Mutational analysis of a minibinder against an Actinomycetota endonuclease

Target, an endonuclease from Actinomycetota: MAEILARDGAECIWCRRPIDVGLVEATTEHLVPRIKGGPSIIENEVAACRRCNGQRGHVTPAEWIDECERRGWEPNRTAVIAALRRLETAFAERGGMRRIRPYVASQLRRLTKHERKN

Starting binder and first reference: SEIDRLEKQKPKTKKEALAKQAKIKKLVNKALNELLAKKAGMSEEDKKRLALIMDVLRDVIDFKEAGELTYEEFDREMIQIYRHAEKLIKKVQ

The two are predicted to dock like this:
């Protein structure tokens, strides 16, 4: 957990509430869900508060970001994009589950649309 | 303090557990009502802190209503909320 918070900031990646021991508890969440083939490696792990972890379920990162924005939150899109790119690097360096590469590529394409239109 | 005495209580029956919970809820409500009465005079930092405490309270109530907390877990979360509210009360006095 400490490495994740140092990497991404001491906030829930989704709702941006500060991680505060005794008030807002952090969970380690798989960015690509395990049931969808997401590996148990730190590149696939983000900090989410208990509420966001429970409410997201197995929804894709892009779909959950859209829901967070609908709720009036400011999800950390930059950190999510960075995590997906680190997953691609990890797959290339270590080999791995080819089935989730299209998932990661699709999510990156969807999340980076705004940047390309500028 | 009353919150410290409540934390140490170990209810033996469901009736005693609900009575303890009700007392903790009263303390939380009292502390939050004091803060809400002073909200207009708070700094923006303190207003954000109050908003966070209120938001976490909503989470804890929702988890309990969903059956995701035991009586002990709920009380522990509520006591933590109370202590954060009391700390903020001291700061804004």

All structures and outcomes below were computed rather than measured, and may not reflect real binding.

(1) p.Leu52Tyr replaced a leucine in binder helix 3 that rested against target Arg17, Pro18, Leu23 and Val24. Predicted engagement of the target waned relative to the reference. The mutant could not be placed reliably, perhaps because this patch suited a compact hydrocarbon side chain better than a large, hydroxyl-bearing ring.

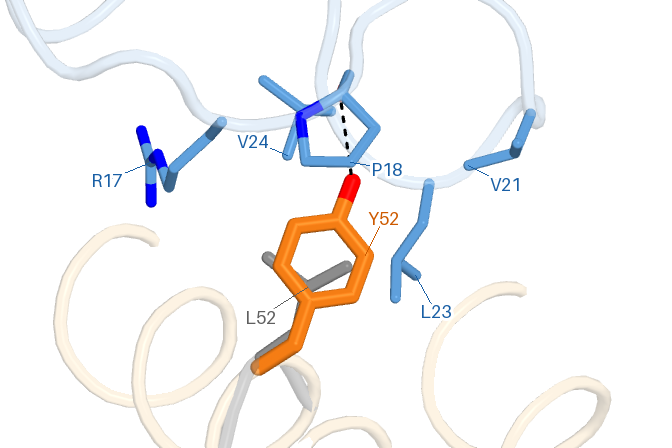
p.Leu52Tyr beside target Arg17, Pro18, Val21, Leu23 and Val24, with the old side chain gray, the new one orange and target residues blue. Dashes in these pictures mark polar contacts in a single prediction; the text counts only contacts that most of the models share.

(2) p.Leu52Gln altered the same leucine, while p.Glu68Asp shortened a binder loop residue whose backbone hydrogen-bonded to target Arg50. The predicted direction of binding was steeply downward. No dependable binding arrangement emerged. A polar amide probably suited the leucine's greasy site poorly, but the two effects could not be separated.

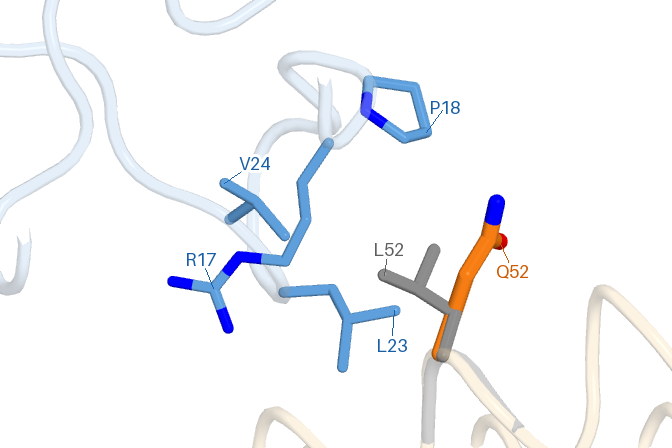
p.Leu52Gln overlaid on the reference pose, with target Arg17, Pro18, Leu23 and Val24.

(3) p.His84Tyr enlarged a histidine in binder helix 4 that lay against target Leu23. Modelled binding was diminished. The mutant's position on the target was uncertain, possibly because the longer ring fitted poorly beside that loop.

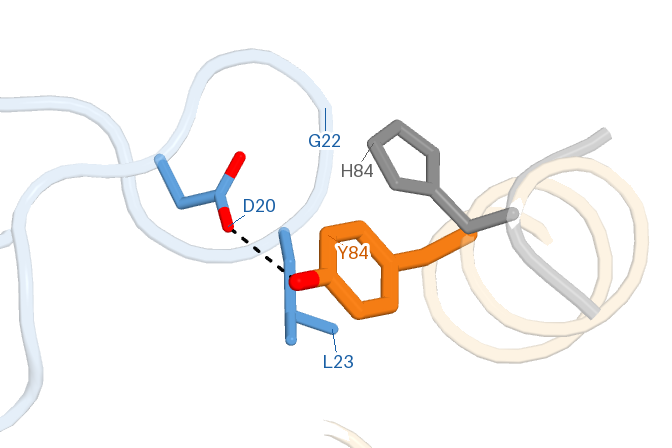
p.His84Tyr with target Asp20, Gly22 and Leu23.

(4) p.Arg49Gln removed a helix 3 charge that formed a salt bridge with target Asp20. Predicted engagement intensified, and the mutant became the reference. Gln49 made no lasting contact, but binder His84 gained a hydrogen bond to the backbone of target Val21. The salt bridge was evidently dispensable, and its loss may have let the binder settle better against this loop.

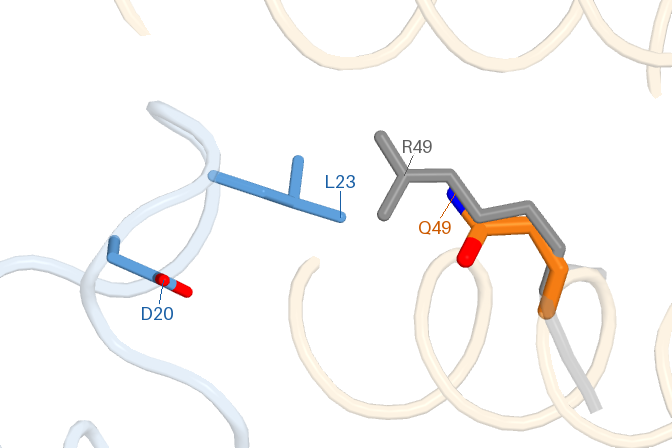
p.Arg49Gln with target Asp20 and Leu23.

(5) p.Asp59Tyr replaced a helix 3 aspartate that formed salt bridges with target Arg17 and Arg51 and also pressed against the latter. Expected binding fell sharply. The complex could not be modelled with confidence, probably because a bulky, neutral ring could not offset the arginines' positive charge.

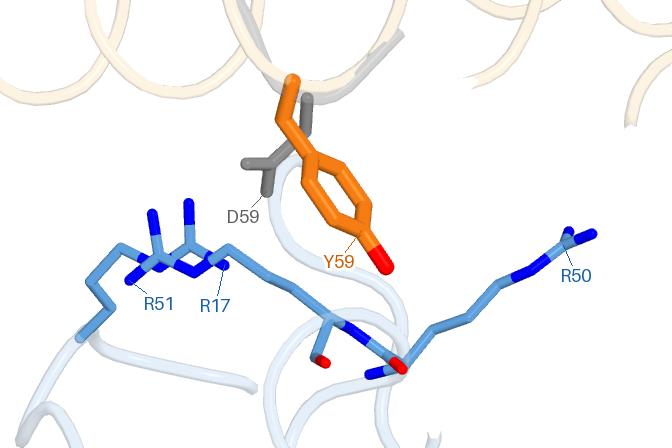
p.Asp59Tyr overlaid on the reference pose, with target Arg17, Arg50 and Arg51.

(6) p.Phe63Asn exchanged a helix 3 ring lying against target Arg50 and Arg51 for a small amide. Predicted binding was diminished. Asn63 kept no stable contact. Aromatic faces pair well with arginine side chains, and asparagine presumably lacked the necessary reach and surface.

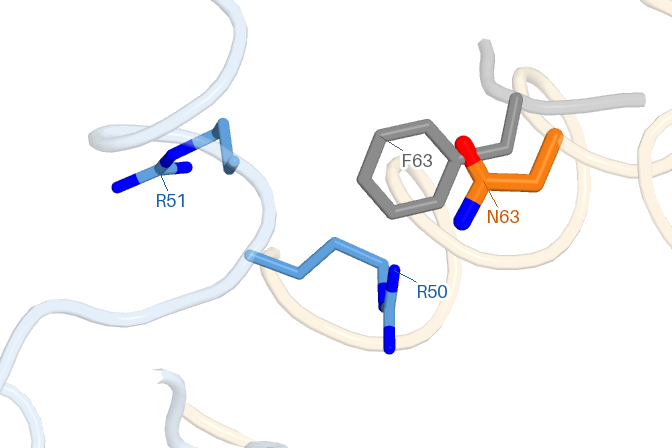
p.Phe63Asn with target Arg50 and Arg51.

(7) p.Glu68Leu changed the loop residue whose backbone bonded to target Arg50. Modelled engagement waned. Leu68 lost steady contact, and target Arg50 formed a new salt bridge with binder Glu77. A hydrophobic side chain may have disturbed the loop, although the contacts did not show how.

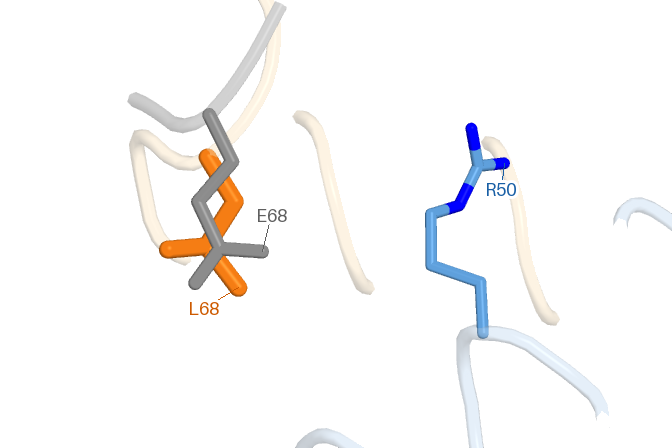
p.Glu68Leu with target Arg50.

(8) p.Asp59Glu lengthened the acid paired with target Arg17 and Arg51, and p.Ile81Val shortened a helix 4 residue that grazed target Leu23. Predicted binding moved in neither direction appreciably, and the reference was kept. Glu59 bridged target Arg17 and Arg50, Val81 still brushed target Leu23, and binder Glu77 also paired with target Arg50. Conserving charge at one site and hydrophobicity at the other probably explained the tolerance.

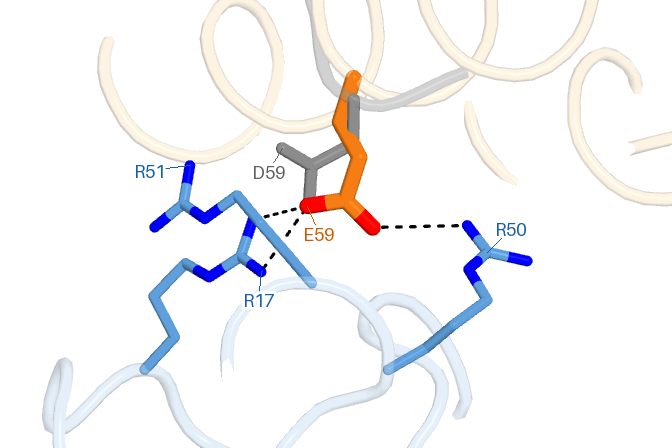
p.Asp59Glu with target Arg17, Arg50 and Arg51.

(9) p.Ile81Gln placed a polar side chain where isoleucine had lightly touched target Leu23. Computed binding was greatly diminished. No reliable pose was obtained. So slight a contact hardly explained the loss; a hydrophobic residue here may also have supported the binder's own helix packing.

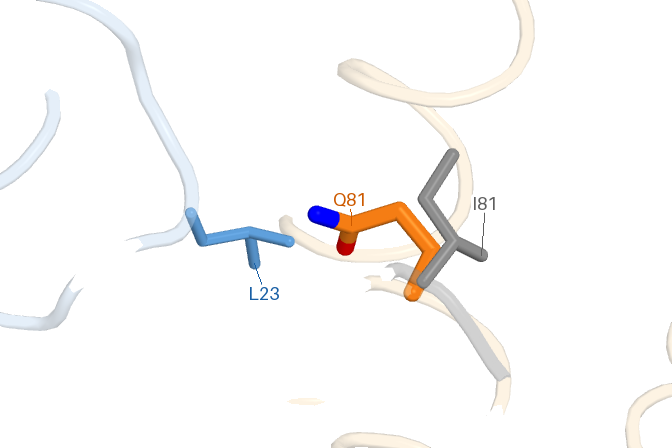
p.Ile81Gln overlaid on the reference pose, with target Leu23.

(10) p.Glu77Arg reversed the charge of a helix 4 residue lying close to the likewise negative target Glu25. Predicted engagement intensified greatly, and this mutant became the reference, retaining Gln49. Arg77 hydrogen-bonded to the backbone of target Leu23. The mutation probably both relieved repulsion and supplied a donor long enough to reach the target loop.

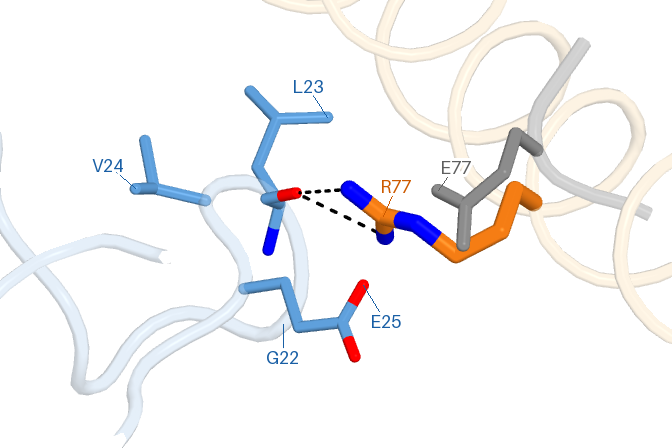
p.Glu77Arg with target Gly22, Leu23, Val24 and Glu25.

(11) p.Val56Tyr enlarged a helix 3 valine nestled against target Leu23 and Val24. It was combined with p.His84Met, at the histidine that touched target Leu23 and bonded to the target Val21 backbone. The predicted direction was sharply downward. The binder had no well-supported placement. Crowding by tyrosine and loss of the histidine's hydrogen bond were both plausible causes.

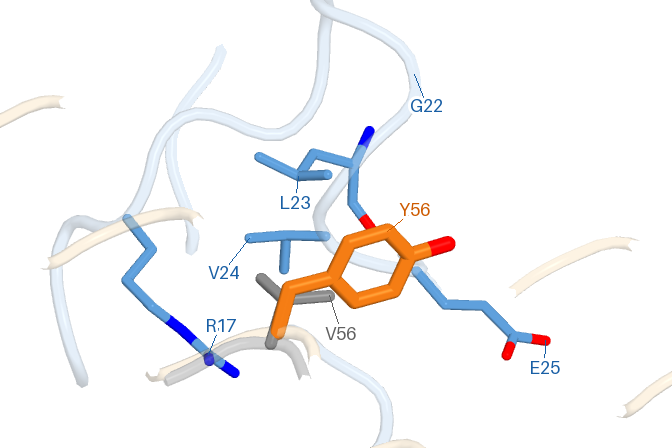
p.Val56Tyr overlaid on the reference pose, with target Arg17, Gly22, Leu23, Val24 and Glu25.

(12) p.Leu52Asp introduced an acid where leucine contacted target Arg17, Pro18 and Leu23. Expected binding was severely diminished. Asp52 only skimmed target Pro18 and Leu23. Despite the nearby arginine, the site appeared to need nonpolar packing of about leucine's size, consistent with mutants 1 and 2.

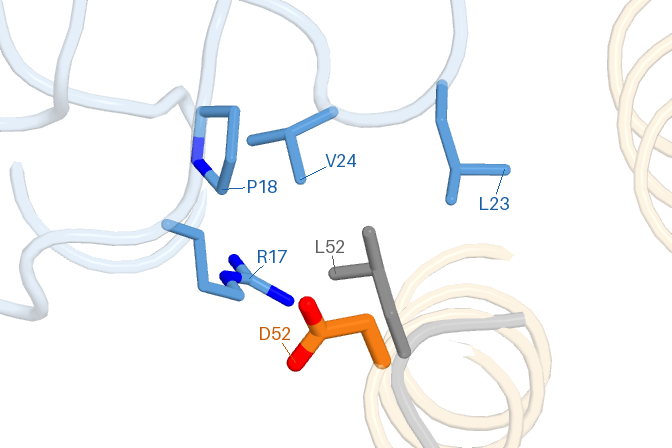
p.Leu52Asp with target Arg17, Pro18, Leu23 and Val24.

(13) p.Glu68Lys reversed the charge of the loop residue bonded to target Arg50. Predicted engagement persisted essentially unchanged, and the reference stood. Lys68 preserved the backbone hydrogen bond, which suggested that negative charge was unnecessary. Given the result with leucine, a long polar side chain may simply have suited the loop.

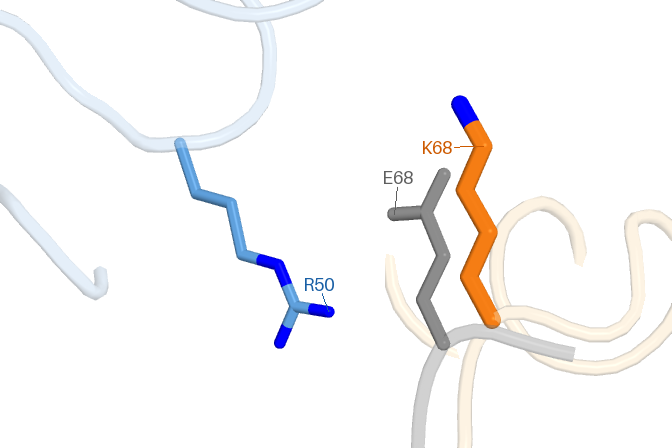
p.Glu68Lys with target Arg50.

(14) p.Asp59Tyr was tested again, now in the Arg77 reference, where the aspartate still bridged target Arg17 and Arg51. Modelled binding dropped steeply. The binder adopted a different pose, with Tyr59 against target Ala2, Glu3 and Ala6. This suggested that the acid helped anchor the original arrangement.

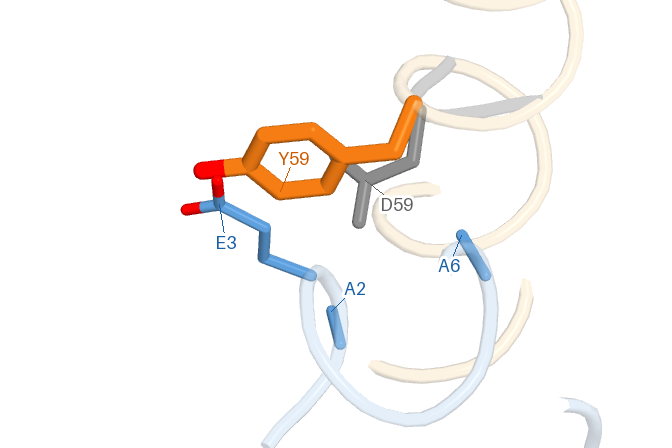
p.Asp59Tyr with target Ala2, Glu3 and Ala6, the old binder overlaid on the new pose.

(15) p.Phe63Trp enlarged the ring against target Arg50 and Arg51, and p.Arg76Tyr replaced a helix 4 residue with no persistent target contact. Predicted binding was enhanced, and both mutations entered the reference. Trp63 lay against the same arginines, Tyr76 made no steady contact, and binder Arg77 gained packing against target Glu25. A broader aromatic face may have helped, as might removing a positive charge from a binder facing arginines, but neither mutation was tested alone.

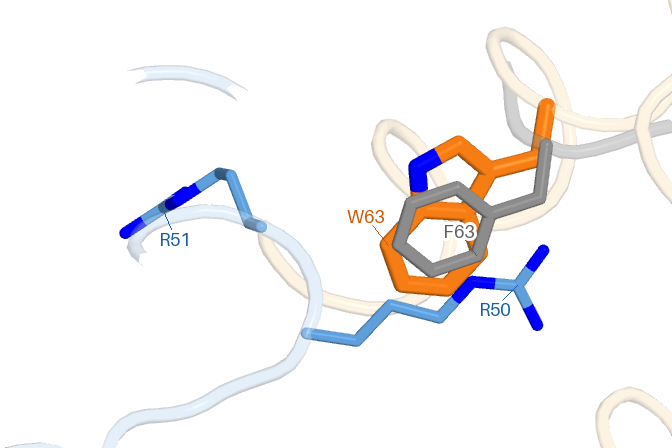
p.Phe63Trp with target Arg50 and Arg51.

(16) p.Glu68Gln neutralized the loop residue bonded to target Arg50. It was paired with p.His84Ile, at the histidine that touched target Val21 and Leu23 and bonded to the former's backbone. Computed engagement waned markedly. Gln68 only grazed target Arg50, while Ile84 kept target Leu23 but lost target Val21. Isoleucine's side chain cannot hydrogen-bond, which offered one explanation, although the loop's bond was lost too.

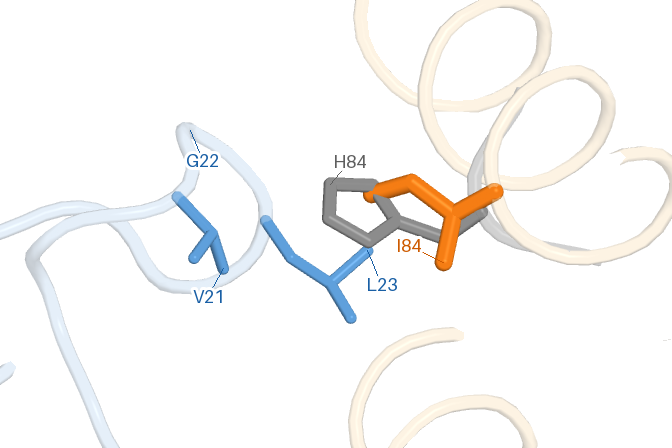
p.His84Ile with target Val21, Gly22 and Leu23.

(17) p.Gln49Gly removed a side chain in marginal contact with target Leu23. Predicted binding showed no clear shift, and the reference was retained. Gly49 made no regular contact, suggesting that the gain in mutant 4 came from losing arginine rather than acquiring glutamine.

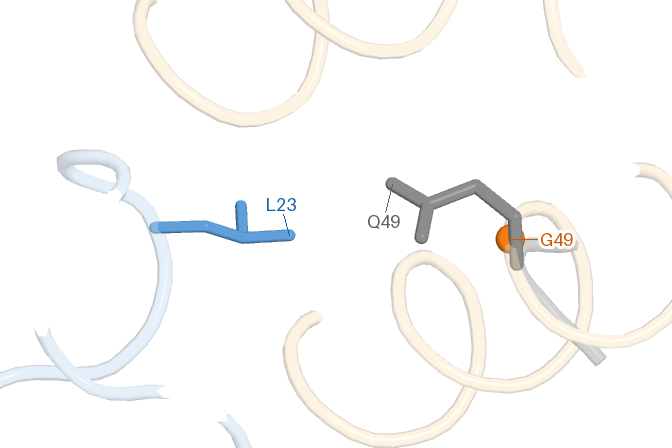
p.Gln49Gly with target Leu23.

The best design overall was mutant 15, carrying p.Arg49Gln, p.Phe63Trp, p.Arg76Tyr and p.Glu77Arg. Its interface was modelled with confidence, and its predicted binding far exceeded that of the starting binder.

Final sequence: SEIDRLEKQKPKTKKEALAKQAKIKKLVNKALNELLAKKAGMSEEDKKQLALIMDVLRDVIDWKEAGELTYEEFDYRMIQIYRHAEKLIKKVQ

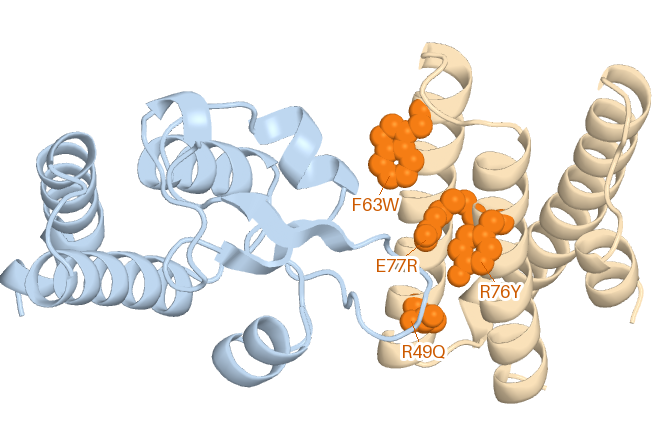
The final complex, with the target pale blue, the binder pale orange and side chains differing from the start as orange spheres.

The predictions favored a binder that served two parts of the target. At the target's arginines, they favored acids: binder Asp55, which was never varied, and Asp59 both paired with target Arg17 and Arg51, and glutamate appeared tolerable at position 59. An aromatic ring at binder position 63 covered target Arg50 and Arg51, and the backbone of binder residue 68 bonded to target Arg50 with either glutamate or lysine present.

Along the target loop from Pro18 to Glu25, the predictions favored compact hydrophobic residues around target Leu23: binder Leu52, Val56 and isoleucine or valine at position 81. Binder His84 bonded to the target Val21 backbone, and binder Arg77, which gave the largest predicted gain, formed a salt bridge with target Glu25 in the final model.

On the binder, the predictions disfavored arginine at 49, tyrosine or aspartate at 52, tyrosine at 59 or 84, asparagine at 63, leucine at 68, glutamate at 77 and glutamine at 81. Evidence against tyrosine at 56 and the other replacements of His84 came only from double mutants.